User: The target is a UPF0033 domain-containing protein: MTHHLQVLGYVCPFPVVEAEKAMANLAPGDELVIDFDCTQATESLPRWAMQHGYRVTAFEQTGDAQWRIRIQKAS

The starting minibinder is: SSPEAEARRERVRERLRARIAALRRLLREIEAGEIPVRFLDPSENPAADYERKARQQGIDTTEFRRLIREVKAAIRRARAQ

Backbone model:
């Protein structure tokens, strides 16, 4: 199951705050796809995923100062 | 300056205003204790790209920079309790 989180226009740390809320509602094996444009989230989202044992399966820049990250709930 | 350049500048100005509003919301939520401190890092600049874009268009960023400093100070206070 893939859940999409659109947080364009949000300031940090709101993308990570919203990602944590969304992940709590997912089952193991599900993926969270996040579209964000806060530069600091390029560091804070992967770090948050690693700290929780989630797996970053994709991370790409999708535009000028815009990114997409895909995080799998591994357990 | 051309009408196209002025339109582009106004779009950047609108986006900067939106970021200012979002920063004010963030500041209020930090001060109210509504954001877990584990998400708060005073070394981060939550909107650096918008500051650069605004400066490139000659837009005054004084209020934006002041809000960033206020947010960082609020983060330090929240982490210190």
């Amino acid at each position: 199951m893939t859940h999409h989180l659109q947080v364009l226009g949000y300031v940090c740390p709101f993308p990570v705050v919203e990602a944590e809320k969304a992940m709590a509602n997912l089952a193991p094996g599900d993926e969270l796809v996040i579209d964000f444009d806060c530069t600091q989230a390029t560091e804070s989202l992967p770090r948050w995923a690693m700290q929780h044992g989630y797996r970053v399966t994709a991370f790409e820049q999708t535009g000028d100062a815009q990114w997409r990250i895909r995080i799998q709930k591994a357990s | 300056s051309s009408p196209e350049a002025e339109a582009r500048r106004e779009r950047v100005r609108e986006r900067l205003r939106a970021r200012i509003a979002a920063l004010r919301r963030l500041l209020r939520e930090i001060e109210a204790g509504e954001i877990p401190v584990r998400f708060l890092d005073p070394s981060e600049n939550p909107a650096a790209d918008y500051e650069r874009k605004a400066r490139q268009q000659g837009i005054d960023t004084t209020e934006f920079r002041r809000l960033i400093r206020e947010v960082k100070a609020a983060i330090r206070r929240a982490r210190a309790q």

Where do they meet?

Expert: Every structure here is predicted, and every binding outcome is computed from those models rather than measured. The target offers a hydrophobic patch of V11, P13, F14, V16 and V17, covered by the binder's first helix and the following loop. Around it, target D37, E20 and D64 form salt bridges with binder R19, R38 and K53, respectively.

User: What does R38D+N45L do as a first step?

Expert: It is strongly disfavored by the calculation, and the start remains the current lead. No reliable pose emerges. Aspartate plausibly repels target E20, formerly the arginine's partner, though the two replacements aren't separated.

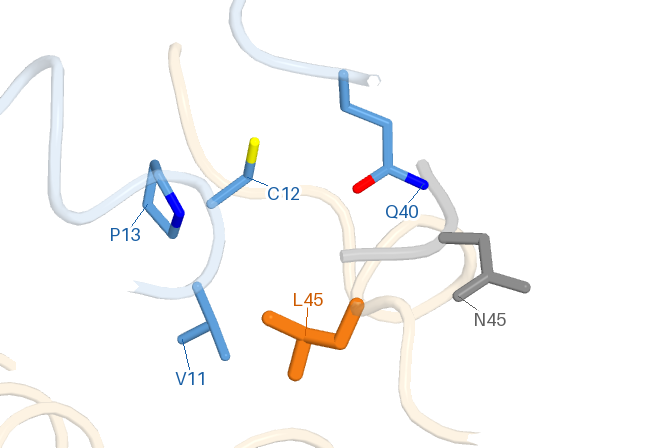
Binder N45L near target V11, P13 and Q40, with the old side chain gray, the new one orange and target residues blue. These views use one predicted model apiece and draw its polar contacts as dashes; the text follows the consensus of the predictions, so the two can differ.

User: And A22S+N45L+K53R?

Expert: Predicted binding is much stronger, making this the current lead. Serine keeps alanine's contact with target V11, hydrogen-bonds to its backbone and also touches target Y10. Binder L45 gains a backbone hydrogen bond to target Q40, R53 preserves the bridge to target D64, and binder R15 now reaches that aspartate's backbone. A small hydroxyl seems suited to the target loop, but no single replacement can take the credit.

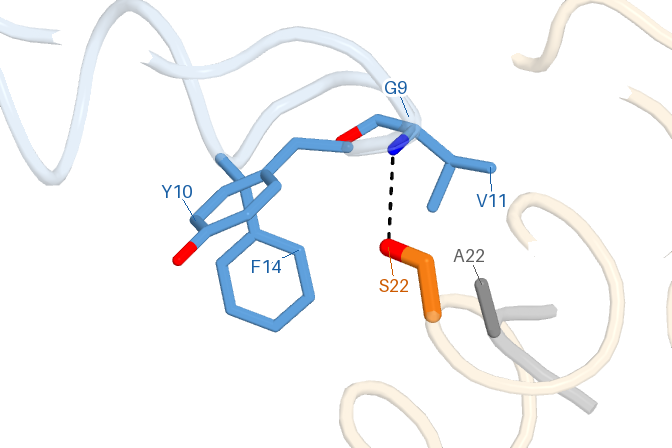
Binder A22S beside target Y10, V11 and F14.

User: How about R15K+R25F+E29V?

Expert: It underperforms in silico and is dropped. Lysine loses the hydrogen bond to target D64's backbone. Both hydrophobic replacements still lie against target F14, but phenylalanine cannot keep arginine's salt bridge to target E18. Those lost polar links may explain the decline.

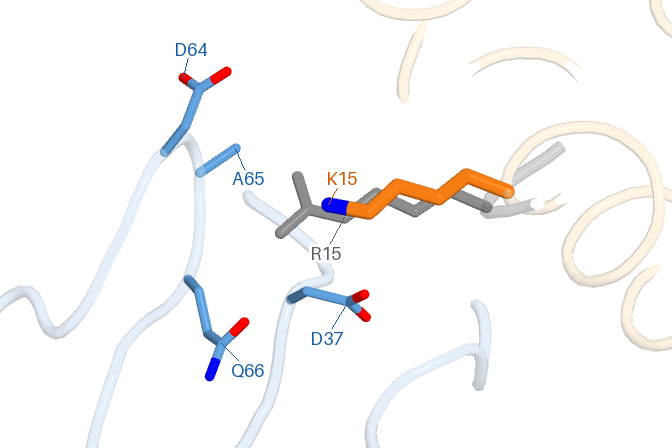
Binder R15K near target D37, D64 and A65.

User: What comes of S22T+R25D+L45K?

Expert: This is expected to be a much weaker binder. Threonine touches target F14 instead of Y10 and V11, losing the backbone bond, perhaps because its extra methyl fits poorly. Aspartate gives up the bridge to target E18, while lysine retains the backbone bond to target Q40.

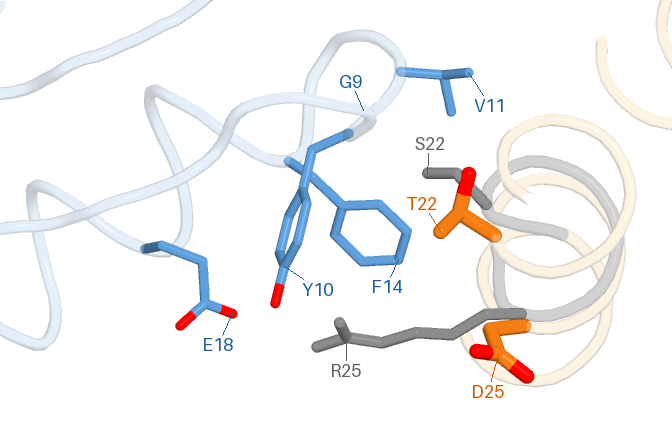
Binder S22T and R25D with target Y10, V11, F14 and E18.

User: And R15Y+A18H+L26V?

Expert: The calculation heavily disfavors it. Leucine spans target V11, P13 and F14, whereas the shorter valine meets Y10 and F14 in a shifted pose, and binder S22 leaves target V11. Tyrosine also loses the bond to target D64, while histidine, like alanine, only grazes target G9.

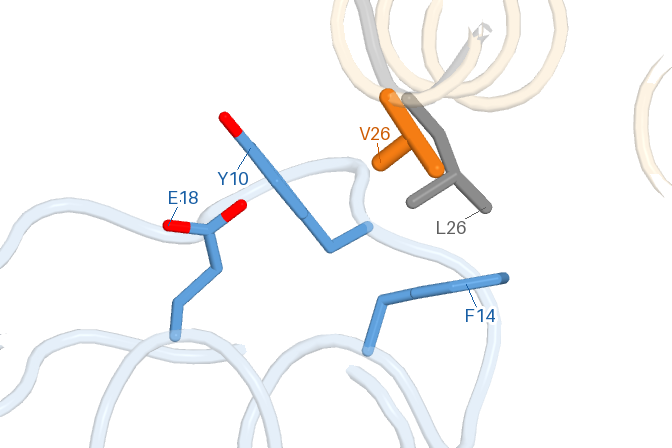
Binder L26V near target Y10, F14 and E18, with the old binder laid onto the new pose.

User: What happens with R15E+I35W?

Expert: Predicted binding is far weaker. With no dependable pose, the reasons are guesses: glutamate puts negative charge near target D64, and tryptophan may crowd a spot where isoleucine just brushes target F14 and V17.

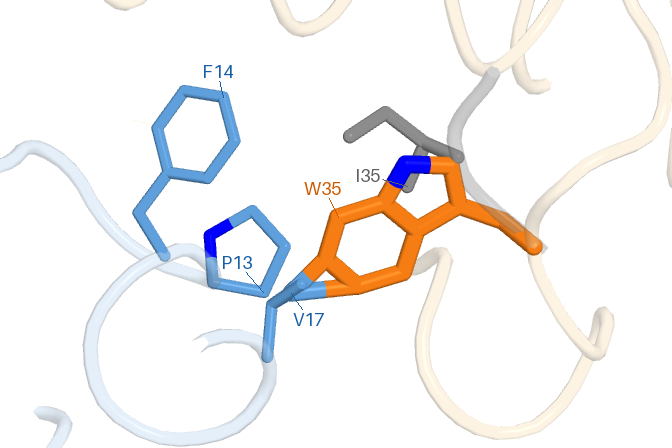
Binder I35W beside target P13, F14 and V17.

User: And R19Y+R38D?

Expert: It underperforms badly in silico. The binder cannot be placed with confidence, plausibly because the step removes the arginines that pair with target D37 and E20.

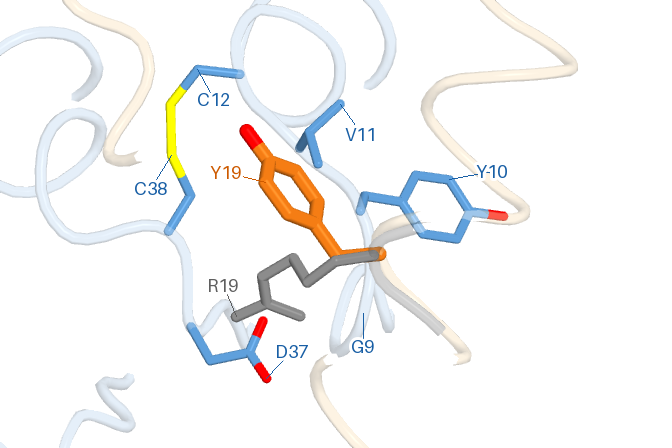
Binder R19Y near target V11 and D37, with the variant laid onto the earlier design's pose.

User: How does A18Y+L26V fare?

Expert: It is computed to be very unfavorable. Tyrosine merely skims target L8 and G9. Valine again trades target V11 and P13 for Y10, and binder S22 and L23 both lose target V11. The recurrence suggests that leucine's reach helps seat the helix.

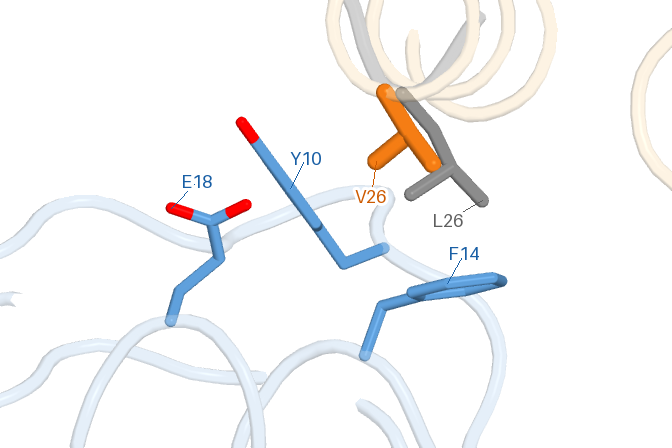
Binder L26V with target Y10, F14 and E18, the old binder superposed on the new pose.

User: What about S22N+F39R+L45N?

Expert: A much weaker binder is expected. Binder N22 lacks serine's bond to target V11, while N45 keeps the backbone link to target Q40. Arginine still contacts target P13, V16 and V17 and adds a bridge to E20, but may cover that hydrophobic surface less well than phenylalanine.

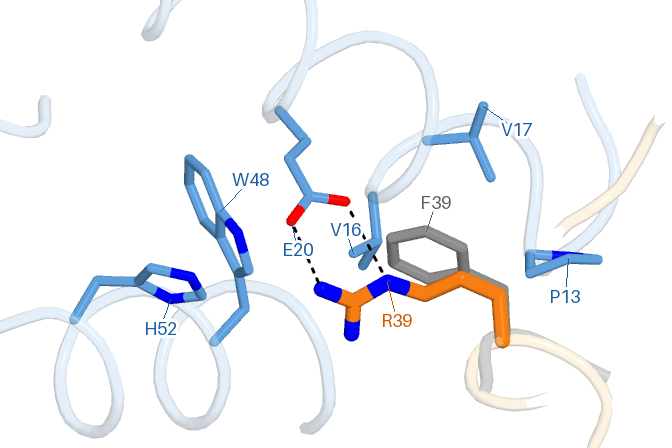
Binder F39R against target P13, V16, V17 and E20.

User: And L26W+F39W?

Expert: The pair is sharply disfavored by the calculation. No trustworthy pose results. Both original side chains rest against target P13, so two bulky indoles may not fit around it.

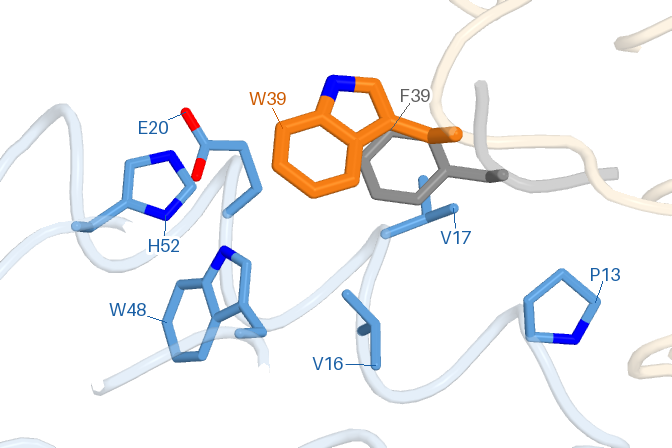
Binder F39W near target P13, V16, V17 and E20.

User: What does S22D+F39Y+L45N give?

Expert: Much weaker predicted binding. The local contacts don't explain it: aspartate keeps a bond to target V11, tyrosine adds one to target E20, and asparagine holds target Q40. The cost may lie elsewhere, as binder R15, R19 and R25 each lose a polar link, to target D64, D37 and E18 respectively.

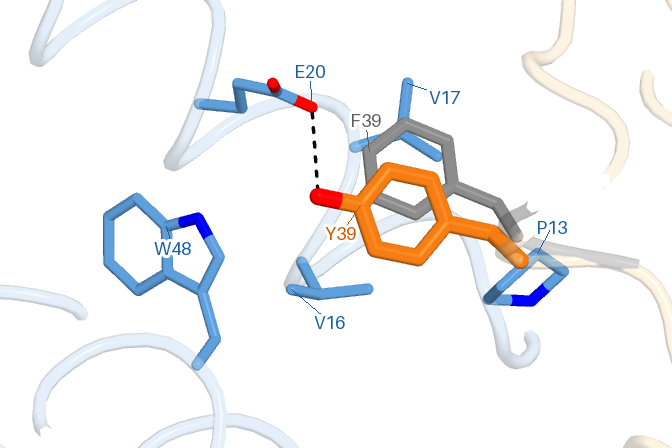
Binder F39Y beside target P13, V16, V17 and E20.

User: And Q56R+F64Y?

Expert: This step outperforms in silico and becomes the current lead, keeping A22S+N45L+K53R. The positions lie in the binder's second and third helices, and neither touches the target consistently before or after, so contacts don't explain the gain.

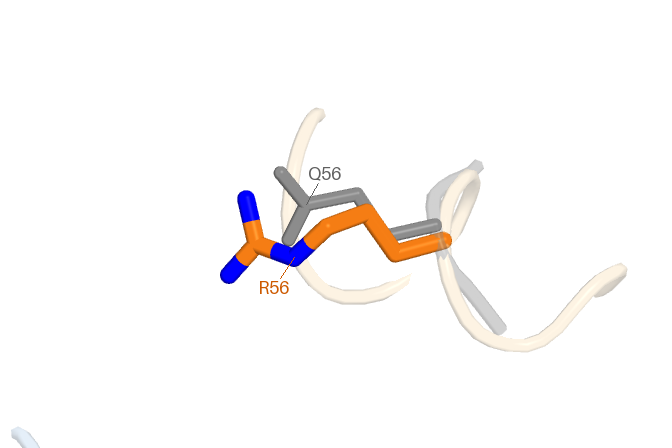
Binder Q56R, with no target residue close enough to be drawn.

User: How about S22D+P46H+R53W?

Expert: It is computed to be highly unfavorable against the new lead. Tryptophan forfeits the salt bridge to target D64, and histidine meets target Q40 instead of proline's partner, V11. Aspartate keeps the backbone bond, but binder R25 again loses target E18, perhaps distracted by the nearby new charge.

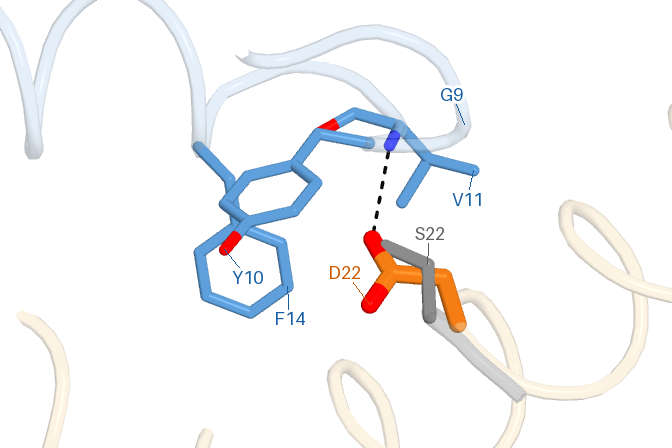
Binder S22D near target Y10, V11 and F14.

User: And A21I+S22M+L45N?

Expert: It underperforms by a wide margin in silico. Methionine lies against target Y10, V11 and F14 but has no hydroxyl for serine's hydrogen bond, and binder R15 loses the backbones of target D64 and A65. Isoleucine makes no lasting contact, and asparagine preserves the bond to target Q40.

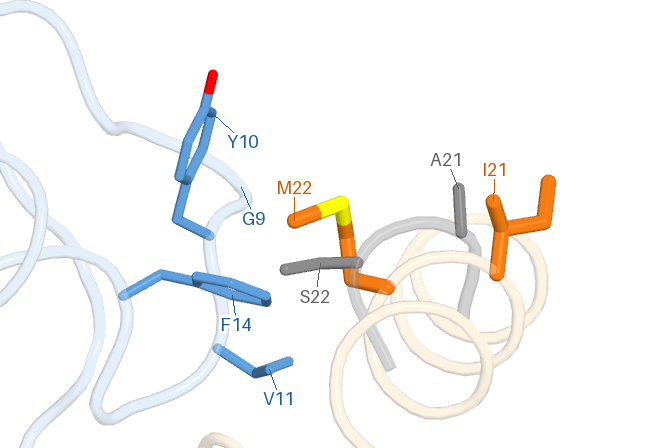
Binder S22M and A21I with target Y10, V11 and F14.

User: What follows from L26M+I35Y+E44D?

Expert: Predicted binding is far weaker. Tyrosine gains packing and a hydrogen bond to target E18, but methionine loses target V11 and P13, and binder S22 leaves V11 too. The shorter aspartate touches target P13 instead of bridging to target R47. These losses apparently outweigh the gains.

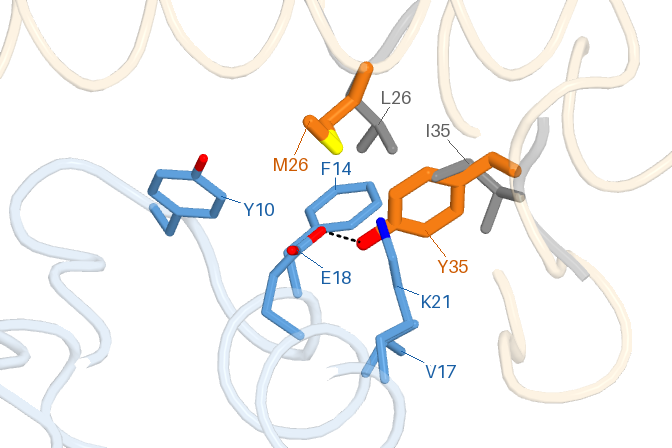
Binder L26M and I35Y near target Y10, F14, V17 and E18, with the old binder laid onto the new pose.

User: And E29D+R38N+A47G?

Expert: The calculation strongly disfavors it. All three side chains shrink: aspartate scarcely reaches target F14, asparagine loses the bridge to target E20, and glycine gives up a faint contact with target Q40 and may loosen the binder's loop.

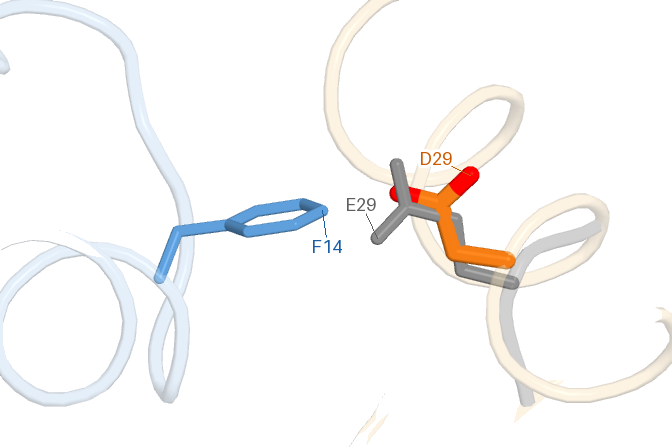
Binder E29D beside target F14.

User: Which design comes out best, and what does this target want?

Expert: The best carries A22S+N45L+K53R+Q56R+F64Y and is expected to be a much stronger binder than the start, with a confidently predicted interface: SSPEAEARRERVRERLRARIASLRRLLREIEAGEIPVRFLDPSELPAADYERRARRQGIDTTEYRRLIREVKAAIRRARAQ

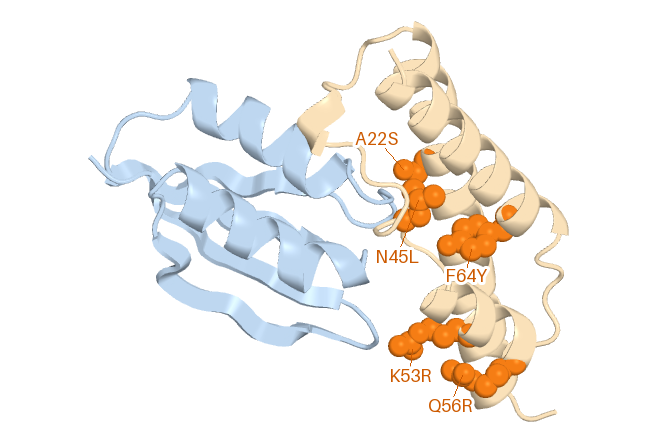
The whole final complex, target pale blue and binder pale orange, with side chains that differ from the start as orange spheres.

The predictions favor a closely fitted hydrophobic center: binder L23 on target V11, binder L26 across target V11, P13 and F14, and binder F39 over target P13, V16 and V17. At binder position 22, they favor a small serine bonded to target V11's backbone.

Around that center, they favor long, complementary charged side chains. Binder R15 and R19 pair with target D37, while binder R25, R38, R53 and E44 pair with target E18, E20, D64 and R47, respectively. Binder position 45 holds target Q40 through its backbone, a bond that several side chains preserve.

The predictions argue against replacing binder L26 or F39, enlarging S22, or swapping those arginines for acidic or neutral residues, even when new contacts appear. Because the replacements come in groups, these preferences for individual positions remain inferences.